A minibinder against a HicB family antitoxin

The starting design was a 66-residue minibinder with three helices, set against a type II toxin-antitoxin system HicB family antitoxin from Polynucleobacter.

Target: MFRYPAILSKDGRNILVTFPDVPEAITFGKNESEALDKAIEALETGLSFYVDSRKPLPKPSRAKRGQKLISPSALESAKLGIYQAMMDQGIKKTELARRLGWHMPQIDRLFDLKHSSKFDQIESAANALGCHIEITVAA

Starting design: GLALSKEFMESLNPAEAKEYAEIFEKLIELRKAYRKSSPEERKEDAKELKEQEKALKKLEEIRKRR

Folding the sequences together gives this model.
């Protein structure tokens, strides 16, 4: 589910974060904790380039020894899941809008990853694609 | 929208990579600000986001001409 390996490496006084599968995503932090926090936003930003360009999302590789697995926020992960399902089915945004009875701006916001879409809209979109959302909250 | 190729990213020299990273970092910060902003502030945030995306696209265009 959108878990991407990240490489953390020392770069002078900073820790550089890169993603083998998402070359566009790059950031740095003063220490590992900051670098990992910023890695989430870097990944979200990098993946948004693919969604905005209607490109297939990069396929996550298996994490190699020493690499960290990074995921987008739960909200952006759900929206990415909708995008992936639409792309997998070969369905365009206009057809999804037609199924939902939505105007195009509503569909555009759904695929704008920085927009805080309402969960009921995300669930409706999943259902329109013949998908079902399952949620697990784990400690 | 902004479309950057893997070939472009792999073609960057160290100076171009540094320039890219600085602009990308700005995008990260602007996206964070956008999420915290009021609807009125979001219009200005969106303009700044587009400016930084244009900067990345210009870097890509320059590299393609070489």
């Amino acid at each position: 589910m959108f878990r991407y390996p990240a490489i953390l490496s020392k770069d002078g006084r900073n820790i550089l974060v890169t993603f083998p599968d998402v070359p566009e995503a790059i950031t740095f932090g003063k220490n590992e904790s900051e670098a990992l926090d910023k890695a989430i936003e870097a990944l979200e930003t990098g993946l948004s380039f693919y969604v905005d360009s209607r490109k297939p999302l990069p396929k996550p590789s298996r994490a190699k020894r020493g690499q960290k697995l990074i995921s987008p926020s739960a909200l952006e992960s759900a929206k990415l899941g909708i995008y992936q399902a639409m792309m997998d089915q070969g369905i365009k945004k206009t057809e999804l809008a037609r199924r939902l009875g939505w105007h195009m701006p509503q569909i555009d916001r759904l695929f704008d990853l920085k927009h805080s879409s309402k969960f009921d809209q995300i669930e409706s979109a999943a259902n329109a694609l013949g998908c079902h959302i399952e949620i697990t909250v784990a400690a | 929208g902004l479309a950057l190729s893997k070939e472009f990213m792999e073609s960057l020299n160290p100076a171009e990579a540094k320039e890219y990273a600085e602009i990308f970092e700005k995008l990260i910060e602007l996206r964070k600000a956008y999420r915290k902003s009021s609807p009125e502030e979001r219009k200005e945030d969106a303009k700044e986001l587009k400016e930084q995306e244009k900067a990345l696209k210009k870097l890509e265009e320059i590299r393609k001409r070489r």

All structures and binding effects described here came from calculation, not experiment.

The binder's second helix made most of the contact. Its F24 lay among target E24, A25, I26, A42, T45, G46 and F49, and its Y20 hydrogen-bonded to the backbone of target E24. Farther along, binder R31 and R35 formed salt bridges with target E76. The N-terminal loop and the other helices touched the edges of the site. Each mutant was made from, and compared with, the best design so far, called the parent.

1. K to Y at position 32 with L to F at position 56 was predicted to diminish binding greatly. The new rings kept the old partners, target E41 and F49 respectively, while binder M9, A21 and L49 each lost a contact. Added bulk may have disturbed the fit, and position 32 no longer offered a positive charge to E41.

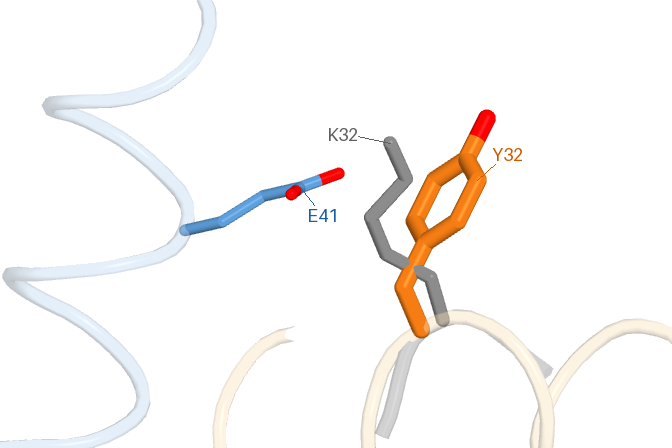
K to Y at position 32 beside target E41, with the old side chain gray, the new one orange and the target blue. Only one of the repeated predictions is pictured each time, with dashes for its possible hydrogen bonds; a bond that most other predictions lack is treated as absent in the text.

2. Y to N at position 20 with K to H at position 32 underperformed severely in silico. No reliable placement emerged. In the parent, Y20 had bonded to target E24 and rested against I26, and asparagine was probably too short to do both, though the histidine may also have mattered.

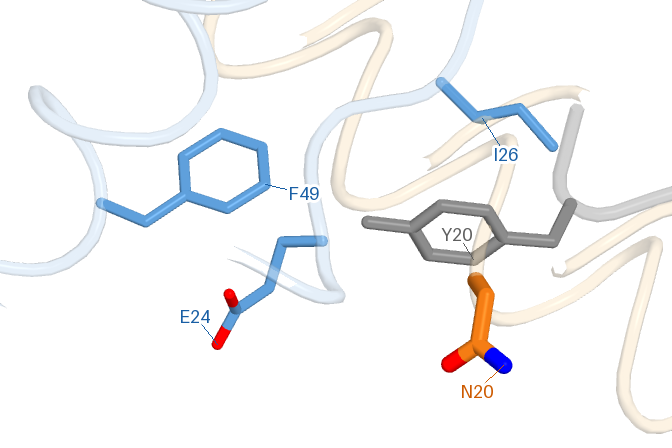
Y to N at position 20, overlaid on the parent's pose, with target E24, I26 and F49.

3. Y to F at position 20, E to N at position 25 and R to K at position 35 were together disfavored by the calculation. Without a hydroxyl, binder F20 lost the backbone bond to target E24, and it also left I26. Binder N25 kept a hydrogen bond to target T27 but gave up the salt bridge with K38. Binder K35 paired with target E41 and E44 as well as E76.

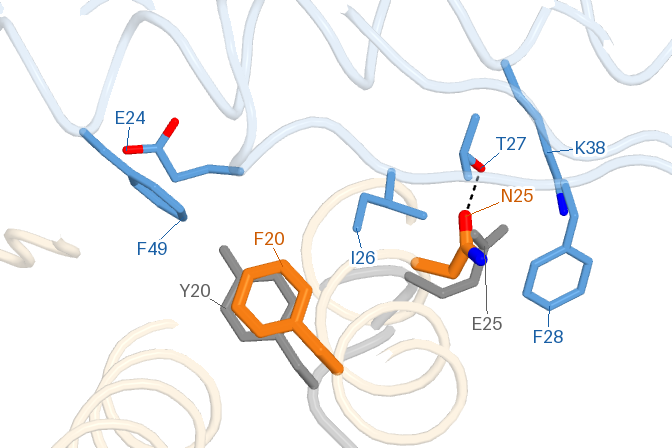
Y to F at position 20 and E to N at position 25, with target E24, I26, T27 and K38.

4. With E to Y at position 25 and R to V at position 35, the mutant was far less likely to bind, by the model. Its position on the target was uncertain. The edits removed the charges that had paired with target K38 and E76, and a short, nonpolar valine offered nothing to that acidic patch.

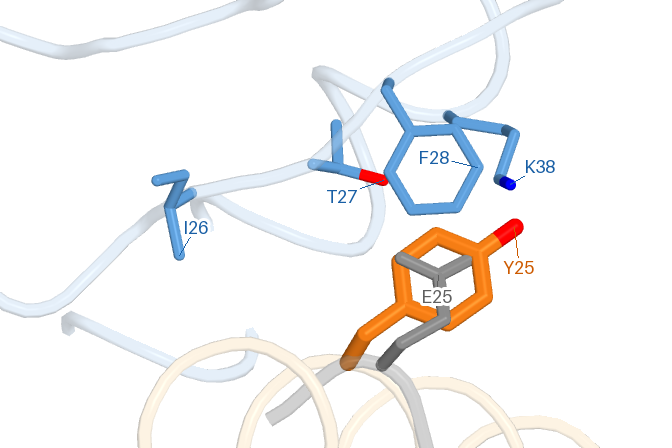
E to Y at position 25, overlaid on the parent's pose, with target T27, F28 and K38.

5. A to L at position 3, E to N at position 25 and E to K at position 40 were predicted to boost binding. Binder L3 leaned on target K55 in place of a backbone bond to S53. Binder N25 held target T27, suggesting that the bridge to K38 was dispensable, and binder K18 and A21 gained contact with target F28. Binder K40 made no lasting contact. The gain could not be assigned to one edit, and all three passed into the new parent.

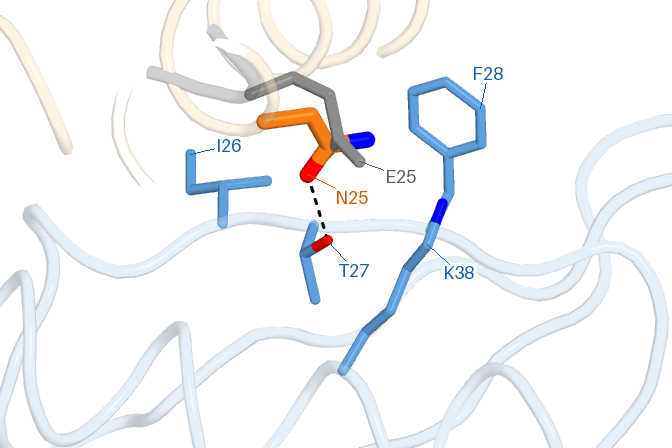
E to N at position 25, with target I26, T27, F28 and K38.

6. The calculation disfavored K to L at position 6 with F to Y at position 24. Binder L6 stayed against target P23 but lost the lysine's hydrogen bond to Y50. Binder Y24 kept the ring's packing and added bonds to the backbone of target A42 and G46. These may not have repaid the cost of burying a hydroxyl, or the loss at position 6 may have outweighed them.

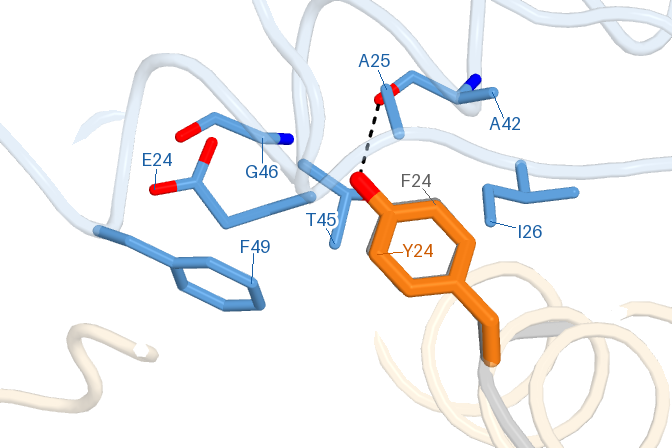
F to Y at position 24, with target A42, T45, G46 and F49.

7. K to E at position 18, R to N at position 35 and L to S at position 56 produced a steep predicted fall in binding. The model could not settle on a pose. Binder K18 had paired with target D11, and binder R35 with target E41, E44 and E76, so reversing one charge and deleting the other probably cost attraction at both ends of the helix. Binder L56 had only grazed target F49.

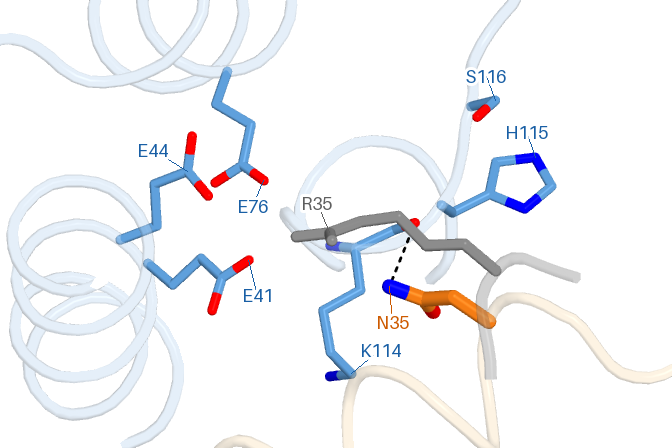
R to N at position 35, with target E41, E44, E76 and K114.

8. The mutant carrying L to F at position 3 and R to Q at position 31 underperformed by a wide margin in silico. Binder F3 still met target K55. Binder Q31 kept a hydrogen bond to target T45 but lost the packing against T45 and K114, which suggested that arginine's length, and perhaps its charge, suited this site.

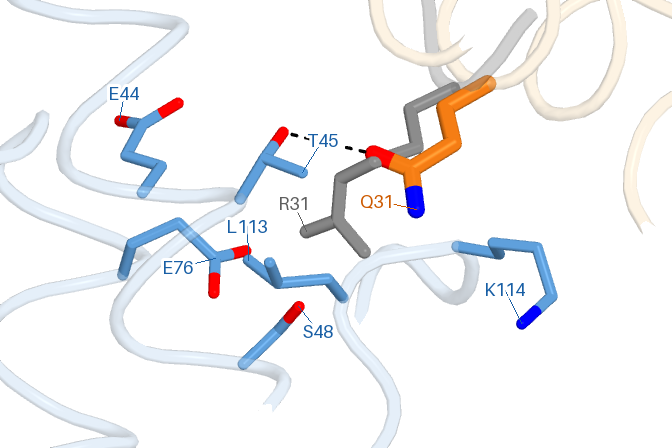
R to Q at position 31, with target E44, T45, E76 and K114.

9. M to L at position 9 with R to K at position 35 outperformed the parent in silico. Binder L9 kept target P23 and E24 but released I26. Binder K35 retained salt bridges to target E44 and E76, dropped E41 and packed against K114. The contacts did not clearly explain the gain. Both edits were carried into the new parent. Since N25 and K35 had now each appeared in an improved design, F20 became the likeliest liability in mutant 3.

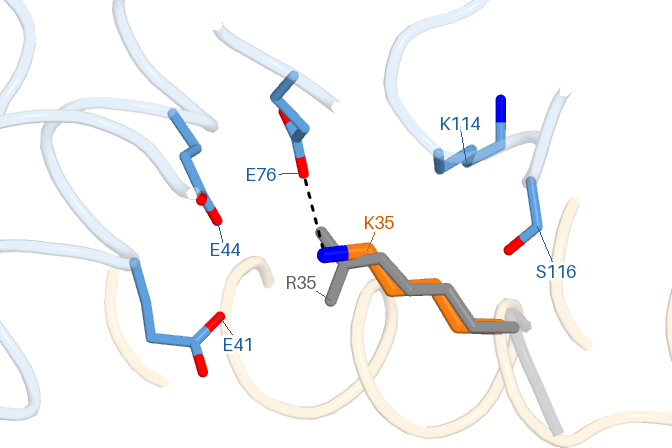
R to K at position 35, with target E41, E44, E76 and K114.

10. N to T at position 13 with P to E at position 39 made binding much less likely, by the model. Neither position touched the target consistently, before or after. Binder K18 and A21 lost contact with target F28 and T27 respectively, so any effect was presumably indirect.

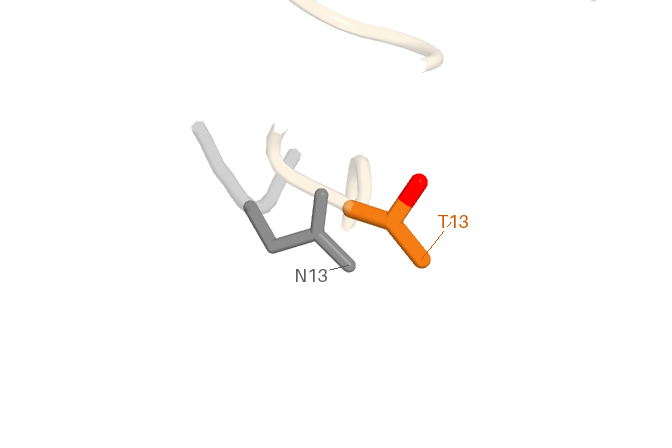
N to T at position 13, with the parent overlaid on the mutant's pose.

11. I to V at position 28 with P to E at position 39 was strongly disfavored by the calculation. The smaller binder V28 kept target E41 but traded A42 for T45, perhaps filling the space less well. Binder E39 again stayed clear of the target.

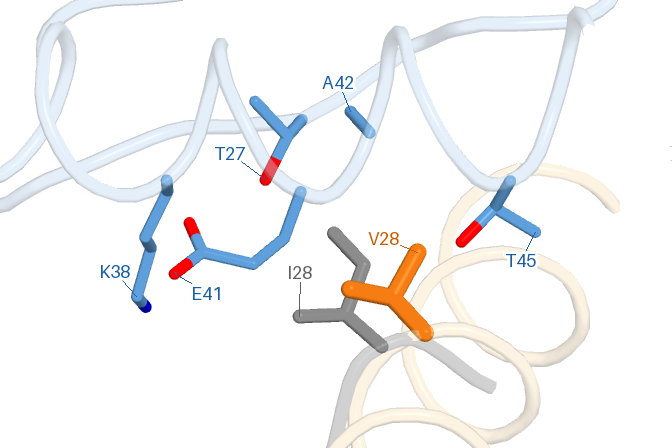
I to V at position 28, with target E41, A42 and T45.

12. S to K at position 37 with P to E at position 39 was predicted to diminish binding sharply. Neither residue engaged the target, and the contacts offered no explanation. Three large setbacks now shared E39, suggesting that proline helped set the start of the binder's third helix, although that edit was never tested alone.

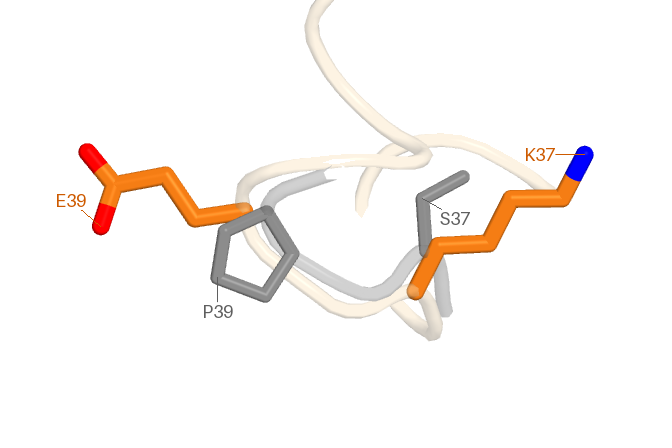
S to K at position 37 and P to E at position 39 in the binder.

13. A to I at position 17 with E to L at position 22 left predicted binding about unchanged. Binder I17 packed against target L16, which alanine had only brushed, and binder L22 took over the glutamate's contact with target F28. Binder K18 lost F28, so gains and losses may have cancelled. The parent was retained.

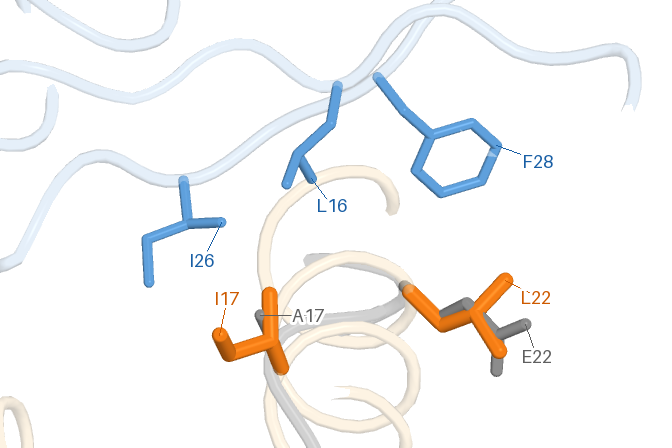
A to I at position 17 and E to L at position 22, with target L16, I26 and F28.

14. K to T at position 18 with F to I at position 24 fell far short of the parent in silico. The binder adopted a different pose, in which neither new residue held the target. Branched isoleucine probably could not replace the flat ring between target A25, A42, T45 and F49, though binder K18's contact with target F28 vanished too.

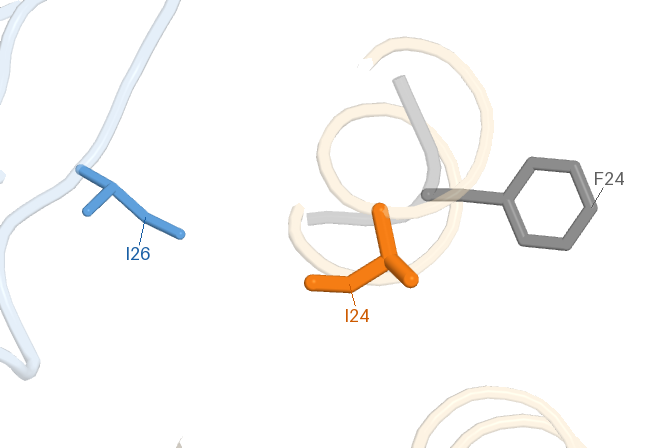
F to I at position 24 near target I26, with the parent overlaid on the mutant's pose.

15. The calculation heavily disfavored R to M at position 31 with L to F at position 49. Binder M31 packed against target T45, L113 and K114 but could not keep the salt bridge to E76. Binder F49 turned from target K114 to target F49. As with mutant 8, a neutral residue at position 31 accompanied a large loss, hinting that the charge mattered.

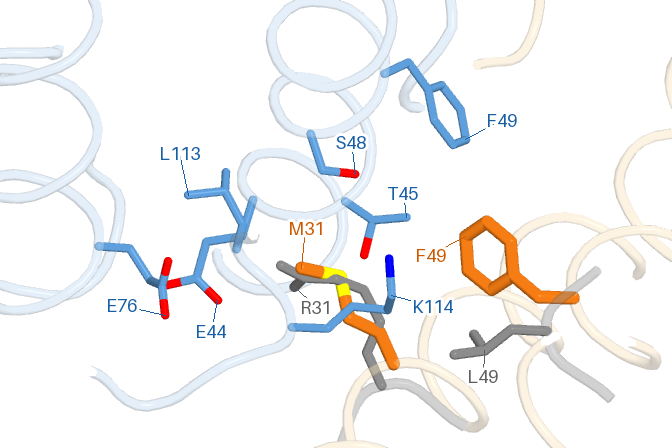
R to M at position 31 and L to F at position 49, with target T45, F49, E76 and K114.

16. After G to A at position 1 and L to Q at position 12, the mutant was much less likely to bind, by the model. Binder G1 had skimmed target D52 and S53, and binder L12 target I26; their replacements did neither. Such faint contacts hardly explained the drop, but glutamine may have loosened the binder's own packing.

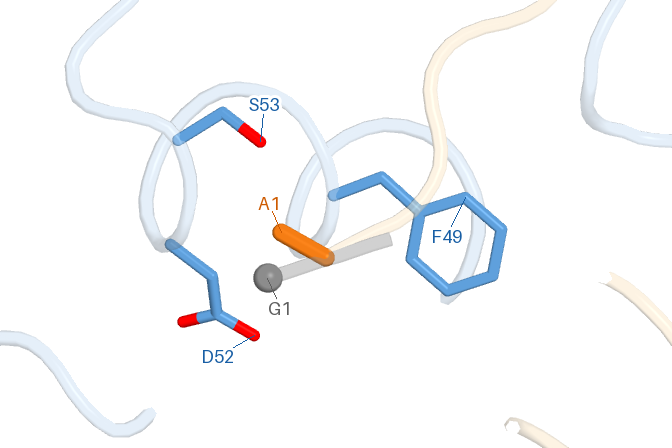
G to A at position 1, with target F49, D52 and S53.

The best design was mutant 9, which outperformed the start in silico and had a confidently predicted interface. It carried L3, L9, N25, K35 and K40.

Final design: GLLLSKEFLESLNPAEAKEYAEIFNKLIELRKAYKKSSPKERKEDAKELKEQEKALKKLEEIRKRR

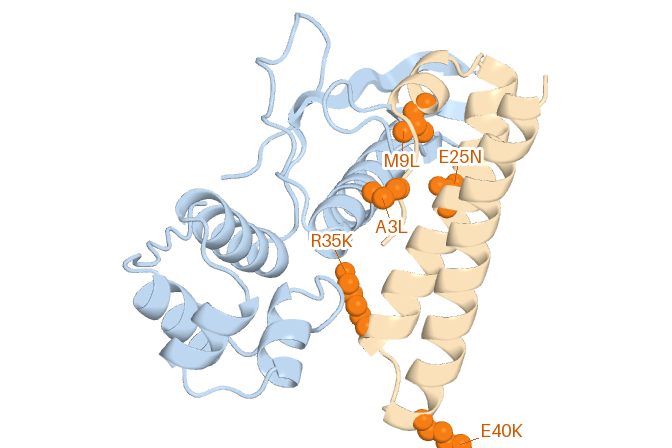
The final complex, with the target pale blue, the binder pale orange and the side chains changed from the start as orange spheres.

Although edits were always tested in groups, the predictions favored a binder whose second helix carried the interface. They favored phenylalanine at position 24 against target A25, A42, T45 and F49, isoleucine beside it at 28, tyrosine at 20 to bond with the target's E24 backbone, and a hydrogen-bonding residue such as asparagine at 25 for target T27. Around target E41, E44 and E76 they favored long, positive side chains: binder R31, K32 and K35. Leucines at 3 and 9 and lysine at 18 suited the margins. The changes to avoid, by the model, were removing those positive charges, dropping the hydroxyl at 20, altering the ring at 24, enlarging the third helix's leucines at 49 and 56, and replacing binder P39.